A nanobody against a Denvervirus thioredoxin-like protein

The starting design was a 125-residue nanobody set against a helix and the neighbouring strands of a thioredoxin-like protein from Denvervirus. All structures and outcomes here are computed predictions, untested by experiment. Numbering is sequential along each chain, with no antibody scheme.

Target: MKVIVYSRNKCMQCKMMKNFFNGLKIPFQEVNVDEDEVGMNELKMLGFQSVPVTHIVNEEGHHWIKGFAPHKVKDAMKL

Starting nanobody: QVQLQESGGGLVQAGGSLRLSCAASGGTSSILYMGWFRQAPGKEREFVAASHSVIDSTYYADSVRGRFTISRDNAKNTVYLEMNSLKPEDTAVYYCAASEGGGYFGLPRGRYAFWGQGTQVTVSS

In silico complex, binder last:
């Protein structure tokens, strides 16, 4: 299982989402869309217009969760 | 584990065309990007092209833009590289690569966790 958080600078909900993973000691990778044009374009093409977006890769495939949504993230991780 | 198998390499005259295929097998539902790198003798492996598996997004190295086309068949977990207007400097071993996503860039070499064995492309003058 892989967890990626798409974020940007000065984003309160992004910080909240990262704090959620840190509090559970769940490792994640961060893609900062202010620093990563490829990551920015990927989100736009997937239909997301804001951050955070949590991307979960598991045995079922890829899951994209908009906003600060810890319950949806837990469900996708089967916690 | 994801396994990648390239095919379609060979010898072709300058100005000619060649089509490479790469089939992925194993736990392929986790693949986000598939693409191609190449390595000429005495040079470092370089990015050629990549295709996103979920959205219609493709990327090309400047040296191949307009001459090469990447496409994919998600049902077969296969990516194709159509190479046109081939030049002797395109001579290299071409490697298929796949990524699960993550990190800052989905296209750089370090973002690709799975690699094929490579297929030789030789372009004669």
């Amino acid at each position: 299982m892989k967890v990626i958080v798409y974020s940007r600078n000065k984003c309160m909900q992004c910080k909240m989402m990262k704090n959620f993973f840190n509090g559970l000691k769940i490792p994640f990778q961060e893609v900062n869309v202010d620093e990563d044009e490829v990551g920015m374009n990927e989100l736009k093409m997937l239909g997301f217009q804001s951050v955070p977006v949590t991307h979960i890769v598991n045995e079922e495939g890829h899951h994209w969760i908009k906003g600060f949504a810890p319950h949806k993230v837990k469900d996708a991780m089967k916690l | 584990q994801v396994q990648l198998q390239e095919s379609g390499g060979g010898l072709v005259q300058a100005g000619g065309s060649l089509r490479l295929s790469c089939a992925a097998s194993g736990g392929t539902s986790s693949i986000l990007y598939m693409g191609w790198f190449r390595q000429a003798p005495g040079k470092e492996r370089e990015f050629v092209a990549a295709s996103h598996s979920v959205i219609d997004s493709t990327y090309y190295a400047d040296s191949v833009r307009g001459r090469f086309t990447i496409s994919r068949d998600n049902a077969k977990n296969t990516v194709y590289l159509e190479m046109n207007s081939l030049k002797p400097e395109d001579t290299a071993v071409y490697y298929c690569a796949a990524s699960e996503g993550g990190g800052y860039f989905g296209l750089p070499r370090g973002r690709y966790a799975f690699w094929g064995q490579g297929t030789q492309v030789t372009v004669s003058s």

In CDR1, S29 hydrogen-bonded to the backbone of the target's E59, the backbones of S30 and I31 bonded to its H62, and L32 lay against its H62 and W64. CDR2 covered the target helix, with H52 bonding to E42, V54 on L46, and I55 across E42, M45 and L46. In CDR3, the G101 backbone bonded to the target's K2. Each mutant was made from, and compared with, the best design so far, called the parent; every change was in the nanobody.

Y104W, in CDR3, was predicted to be neutral. The tyrosine had only grazed the target's D36, so there may have been little to lose, but the mutant could not be placed reliably. The parent was kept.

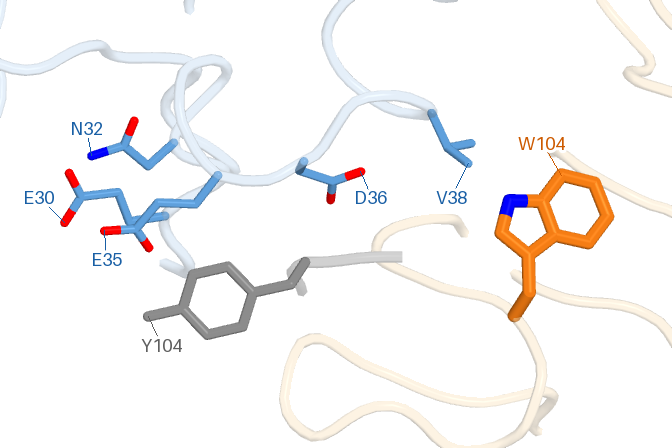
Y104W overlaid on the parent's pose near target E35, D36 and V38, with the old side chain gray, the new one orange and target residues blue. Only one of the repeated predictions is pictured each time, with dashes for its possible hydrogen bonds; the discussion ignores those that don't recur across predictions.

F105A, next door, was expected to be a much stronger binder and became the parent. The phenylalanine had made no consistent contact, and the alanine merely brushed the target's Q29. Elsewhere, the hydrogen bonds from binder positions 29 to 31 disappeared, while L32, Y33 and V54 settled against the target's H55, E42 and H62 respectively. Removing the ring may have let the nanobody seat differently.

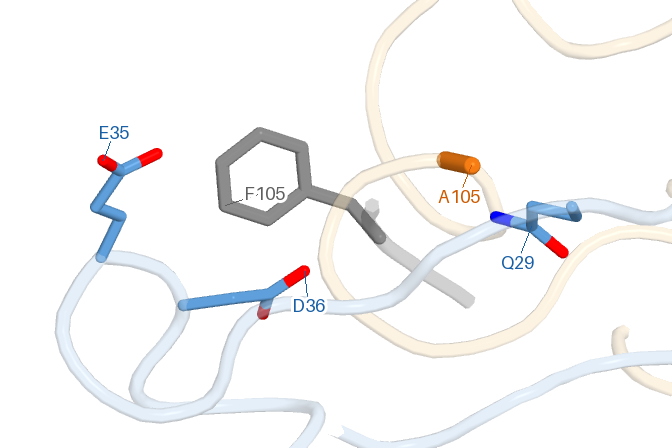
F105A beside target Q29, E35 and D36.

S29T, Y33D, Y59F and G102N together were predicted to be strongly deleterious and were dropped. No dependable pose emerged. In the parent, Y33 and Y59 had hydrogen-bonded to the target's E42 and N41, and the G102 backbone to its Q29. An aspartate near E42 could be repelled, and phenylalanine lacks tyrosine's hydroxyl, but neither effect was isolated.

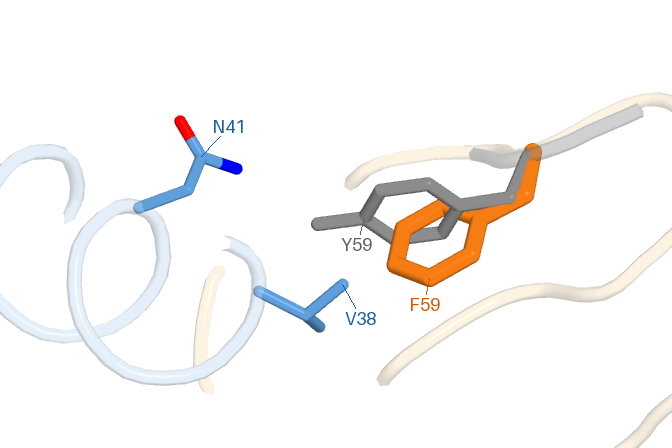
Y59F overlaid on the parent's pose near target V38 and N41.

The combination of S29L, G101L and G102A was expected to help, and all three were carried forward. Where serine had made glancing contacts, L29 rested on the target's E59 and bonded through its backbone to H62. In CDR3, L101 leaned on the target's Q29, and A102 reached I4 while keeping the backbone bond to Q29. Added nonpolar surface against the strands plausibly explains the shared gain.

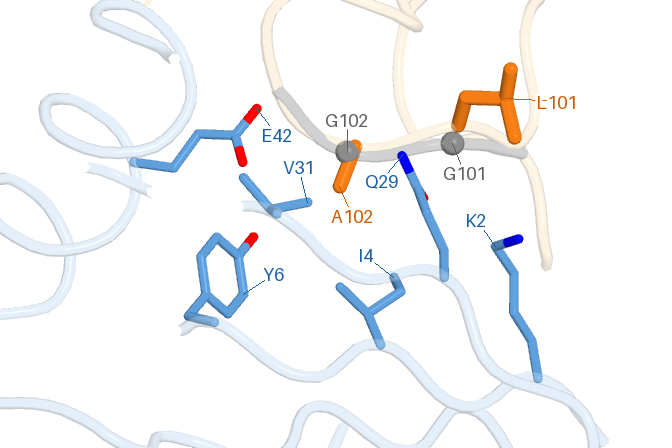
G101L and G102A near target K2, I4 and Q29.

A mutant with S30G, I55T, G103S and L107F was a far poorer predicted binder and was discarded. T55 hydrogen-bonded to the target's E42, F107 stayed on its V38, and G30 remained peripheral. S103 exchanged glycine's backbone bond to target E42 for bonds to Q29, D36 and G39, while the binder's Y33 lost its packing against E42. The new polar contacts may have come at the cost of a poorer fit.

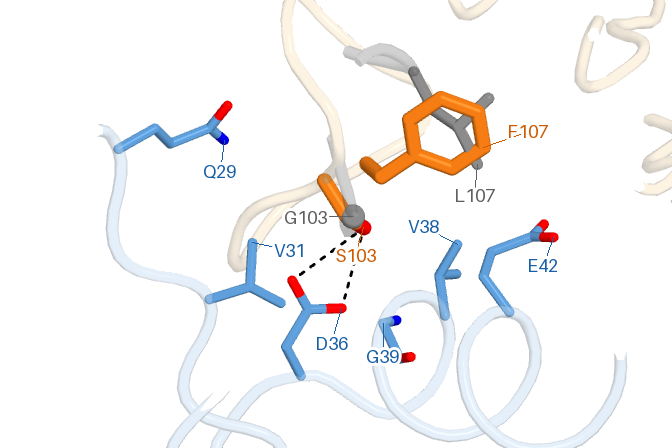
G103S and L107F near target Q29, D36, V38, G39 and E42.

L29T, Y33H and I55Y were expected to hurt badly, so the parent stood. The complex could not be modelled with confidence. All three replaced contacting side chains: L29 on the target's E59, Y33 on its E42, and I55 on the helix around M45 and L46, where tyrosine may have been too bulky.

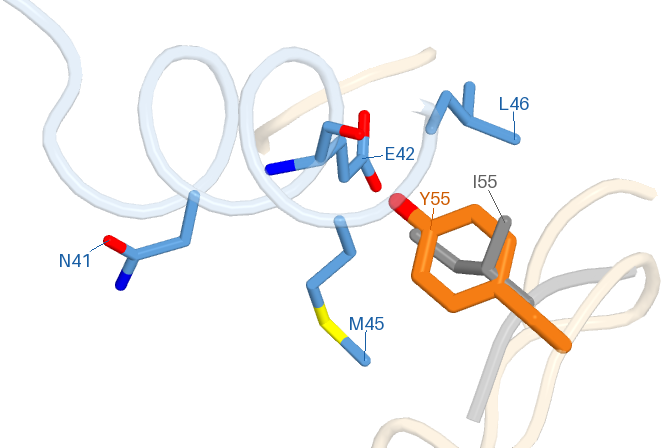
I55Y near target E42, M45 and L46.

With L29S, L101F, G103T and L107Q, predicted binding was much weaker, and none was retained. S29 lost its hold on the target's E59 and H62, F101 only skimmed its Q29, and Q107 left V38. Like serine before it, T103 bonded to target D36 and G39 instead of E42. The binder's Y33 and H52 also stopped packing against that glutamate.

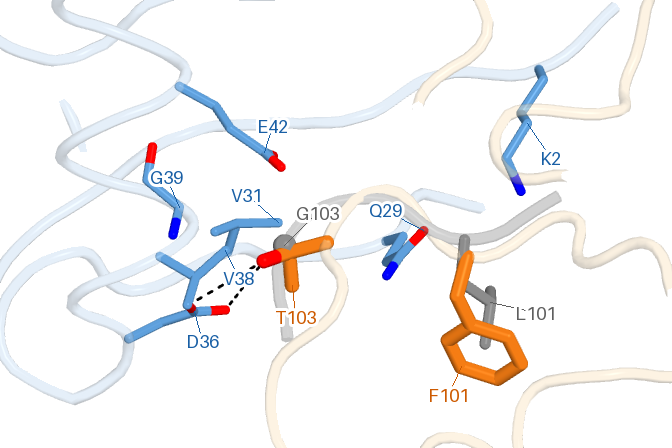
G103T and L101F near target Q29, V31, D36, G39 and E42.

V54Q, in CDR2, was predicted to be neutral and was not adopted. Glutamine preserved valine's contact with the target's H62 and W64 and added a hydrogen bond to H62. That bond may only have repaid the cost of taking the amide out of water.

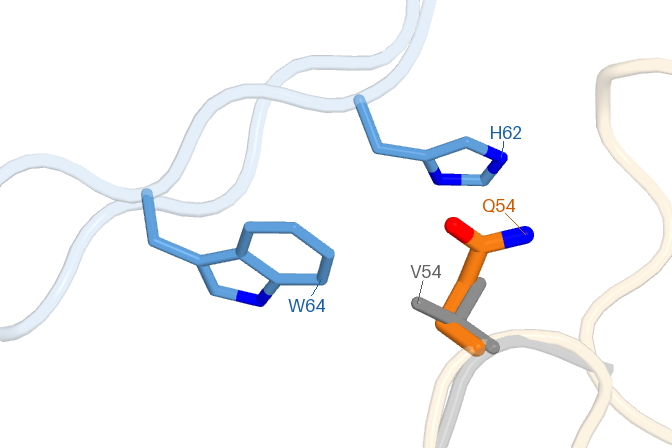
V54Q against target H62 and W64.

Y104M was likewise expected to make little difference, and tyrosine stayed. In this parent, Y104 lay against the target's D36 and V38, with a backbone bond to D36. Methionine kept that bond and the V38 contact, suggesting that the ring was dispensable.

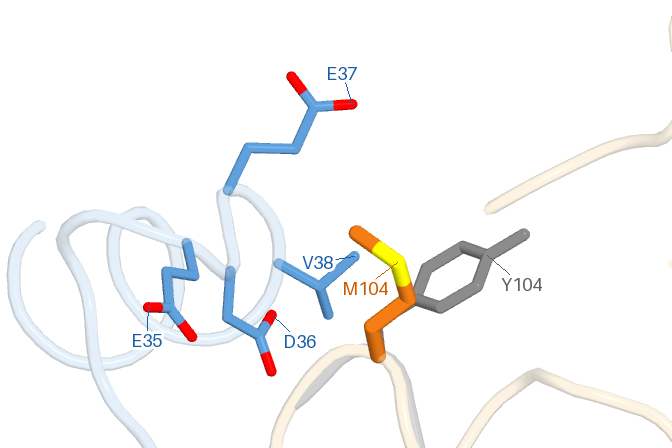
Y104M beside target D36 and V38.

The set L32F, Y59R, Y104N and L107Q was predicted to be highly deleterious and was set aside. F32 spread from the target's H55 onto K2 and I4, and N104 retained the backbone bond to D36 and contact with V38. However, R59 and Q107 largely abandoned the target's V38, and the binder's L29, Y33 and V54 lost packing elsewhere. Polar replacements probably suited that valine poorly, though the larger F32 could also have shifted the fit.

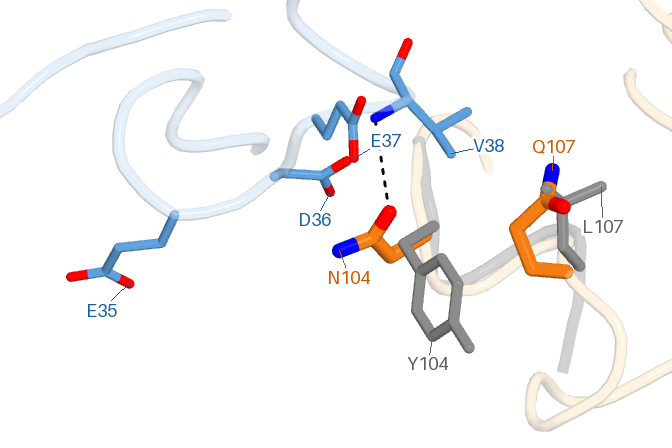
Y104N and L107Q near target D36 and V38.

L29P, L32G, A102I and Y104W gave a much poorer predicted binder and went no further. Its pose was uncertain. Glycine removed the side chain that had met the target's H55, proline could have disturbed the backbone bond to its H62, and isoleucine might have crowded its I4; these possibilities could not be separated.

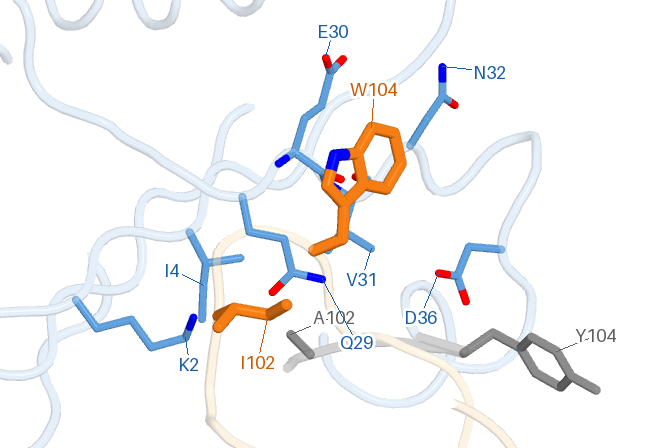
A102I and Y104W overlaid on the parent's pose near target I4, Q29 and D36.

G103L alone was expected to hurt severely and was rejected. The backbone bond to the target's E42 vanished, and leucine made only light contact with its D36 and V38. The binder's L29, L32 and H52 lost contacts too. I would infer that this part of CDR3 needed glycine's small size or backbone freedom.

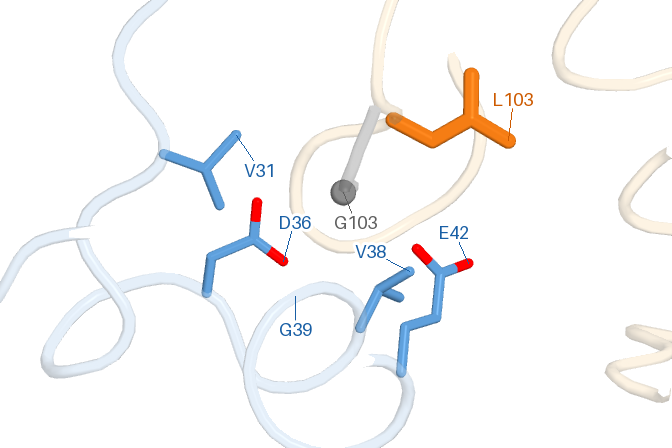
G103L among target V31, D36, V38 and E42.

D56Q, E100D and L101F were together predicted to be neutral, leaving the parent in place. Position 56 still just brushed the target's M45, D100 kept the backbone bond to its K2, and F101 lay on its Q29 as leucine had. The binder's L29 lost its bond to target H62 without an evident net penalty.

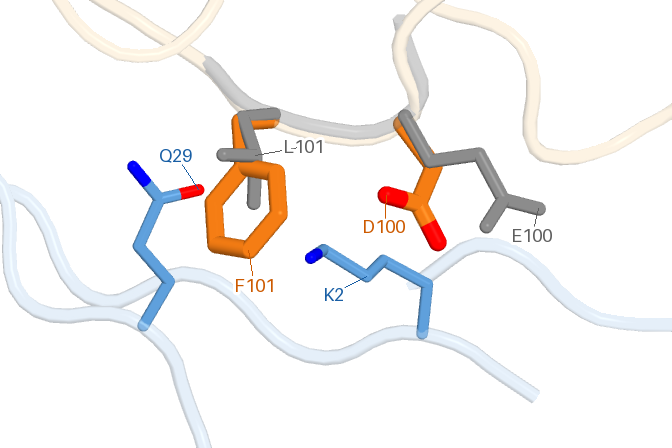
E100D and L101F beside target K2 and Q29.

The single change L107G, in CDR3, was expected to give a far weaker binder, so leucine remained. Glycine no longer covered the target's V38. The binder's S57 and Y59 lost their bonds to target N41, and E100 its bond to K2, although CDR1 gained contacts with H62. The leucine probably helped hold the nanobody in register on the helix.

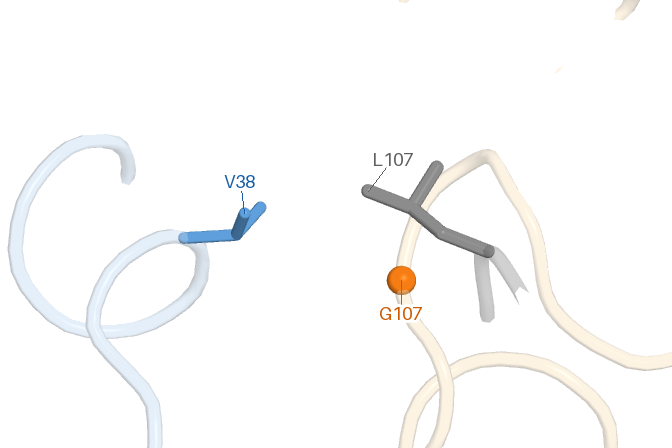
L107G beside target V38.

Y33N, L101V and Y104H were predicted to be very deleterious and were not kept. There was no trustworthy pose to inspect. The original side chains had met the target's E42, Q29 and V38 respectively. Since positions 101 and 104 had tolerated other changes, Y33N is my suspect, though it was not tested alone.

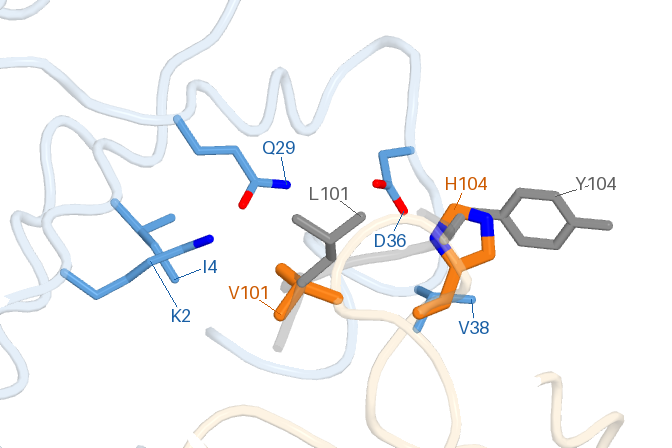
L101V and Y104H overlaid on the parent's pose near target Q29, D36 and V38.

G103Q was a much poorer predicted binder, and glycine was retained. Glutamine scarcely reached the target's D36, the backbone bond to its E42 was lost, and the binder's Y33 and H52 no longer packed there. A polar side chain had thus fared badly just as a nonpolar one had, again pointing to space or backbone shape.

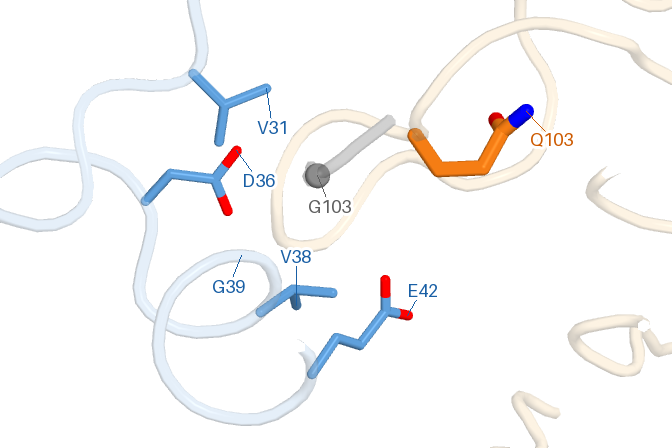
G103Q among target V31, D36, V38 and E42.

S57A, G106A, P108R and G110S were predicted to be beneficial as a group and were adopted. In CDR2, A57 gave up serine's hydrogen bond to the target's N41, making only faint contact with N41 and M45. The three CDR3 positions had no persistent target contact before or after. The contacts do not explain the gain; an effect on loop conformation is possible.

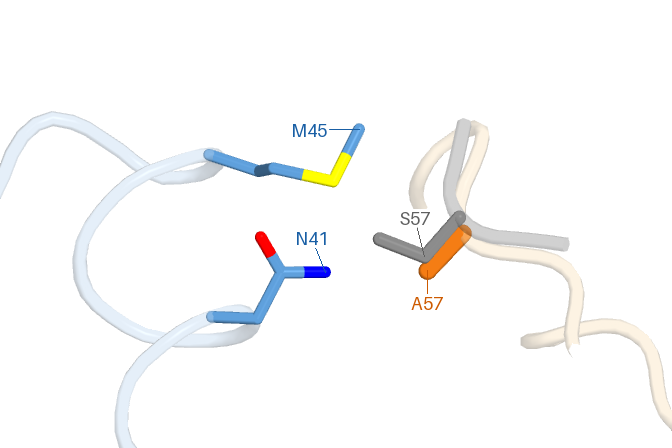
S57A near target N41 and M45.

That mutant was the best design overall, with a confidently modelled interface and far better predicted binding than the start. It carried S29L, S57A, G101L, G102A, F105A, G106A, P108R and G110S.

Final nanobody: QVQLQESGGGLVQAGGSLRLSCAASGGTLSILYMGWFRQAPGKEREFVAASHSVIDATYYADSVRGRFTISRDNAKNTVYLEMNSLKPEDTAVYYCAASELAGYAALRRSRYAFWGQGTQVTVSS

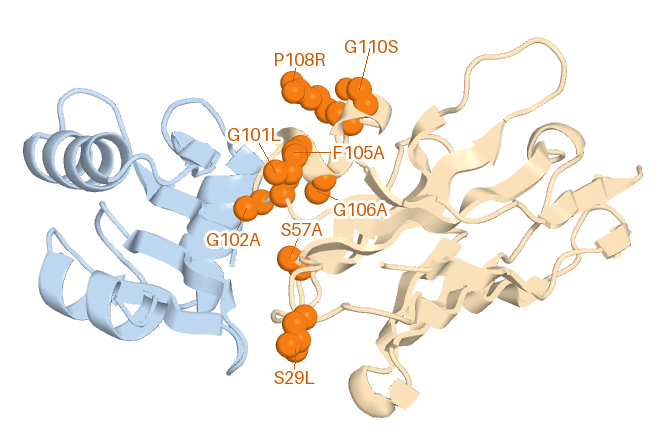
The final complex, with the target pale blue, the nanobody pale orange and side chains that differ from the start as orange spheres.

Against this target, the predictions favor nonpolar cover on the helix and a close approach by CDR3. Single changes gave the clearest evidence: keep glycine at binder position 103, whose backbone bonded to the target's E42, keep leucine at 107 on its V38, and prefer alanine to phenylalanine at 105. The binder's Y33, H52 and I55 surrounded the target's E42, and Y59 bridged its V38 and N41; these are worth preserving, although none was changed alone and H52 was never varied.

On the strand side, the favored design placed L29, L32, L101 and A102 against the target's E59, H55, Q29 and I4 respectively, again with support only from grouped changes. There was latitude for glutamine at 54, methionine at 104 and probably phenylalanine at 101. The predictions argue against any side chain tried at 103, against uncovering the target's V38, and against assuming that an extra hydrogen bond makes a better binder.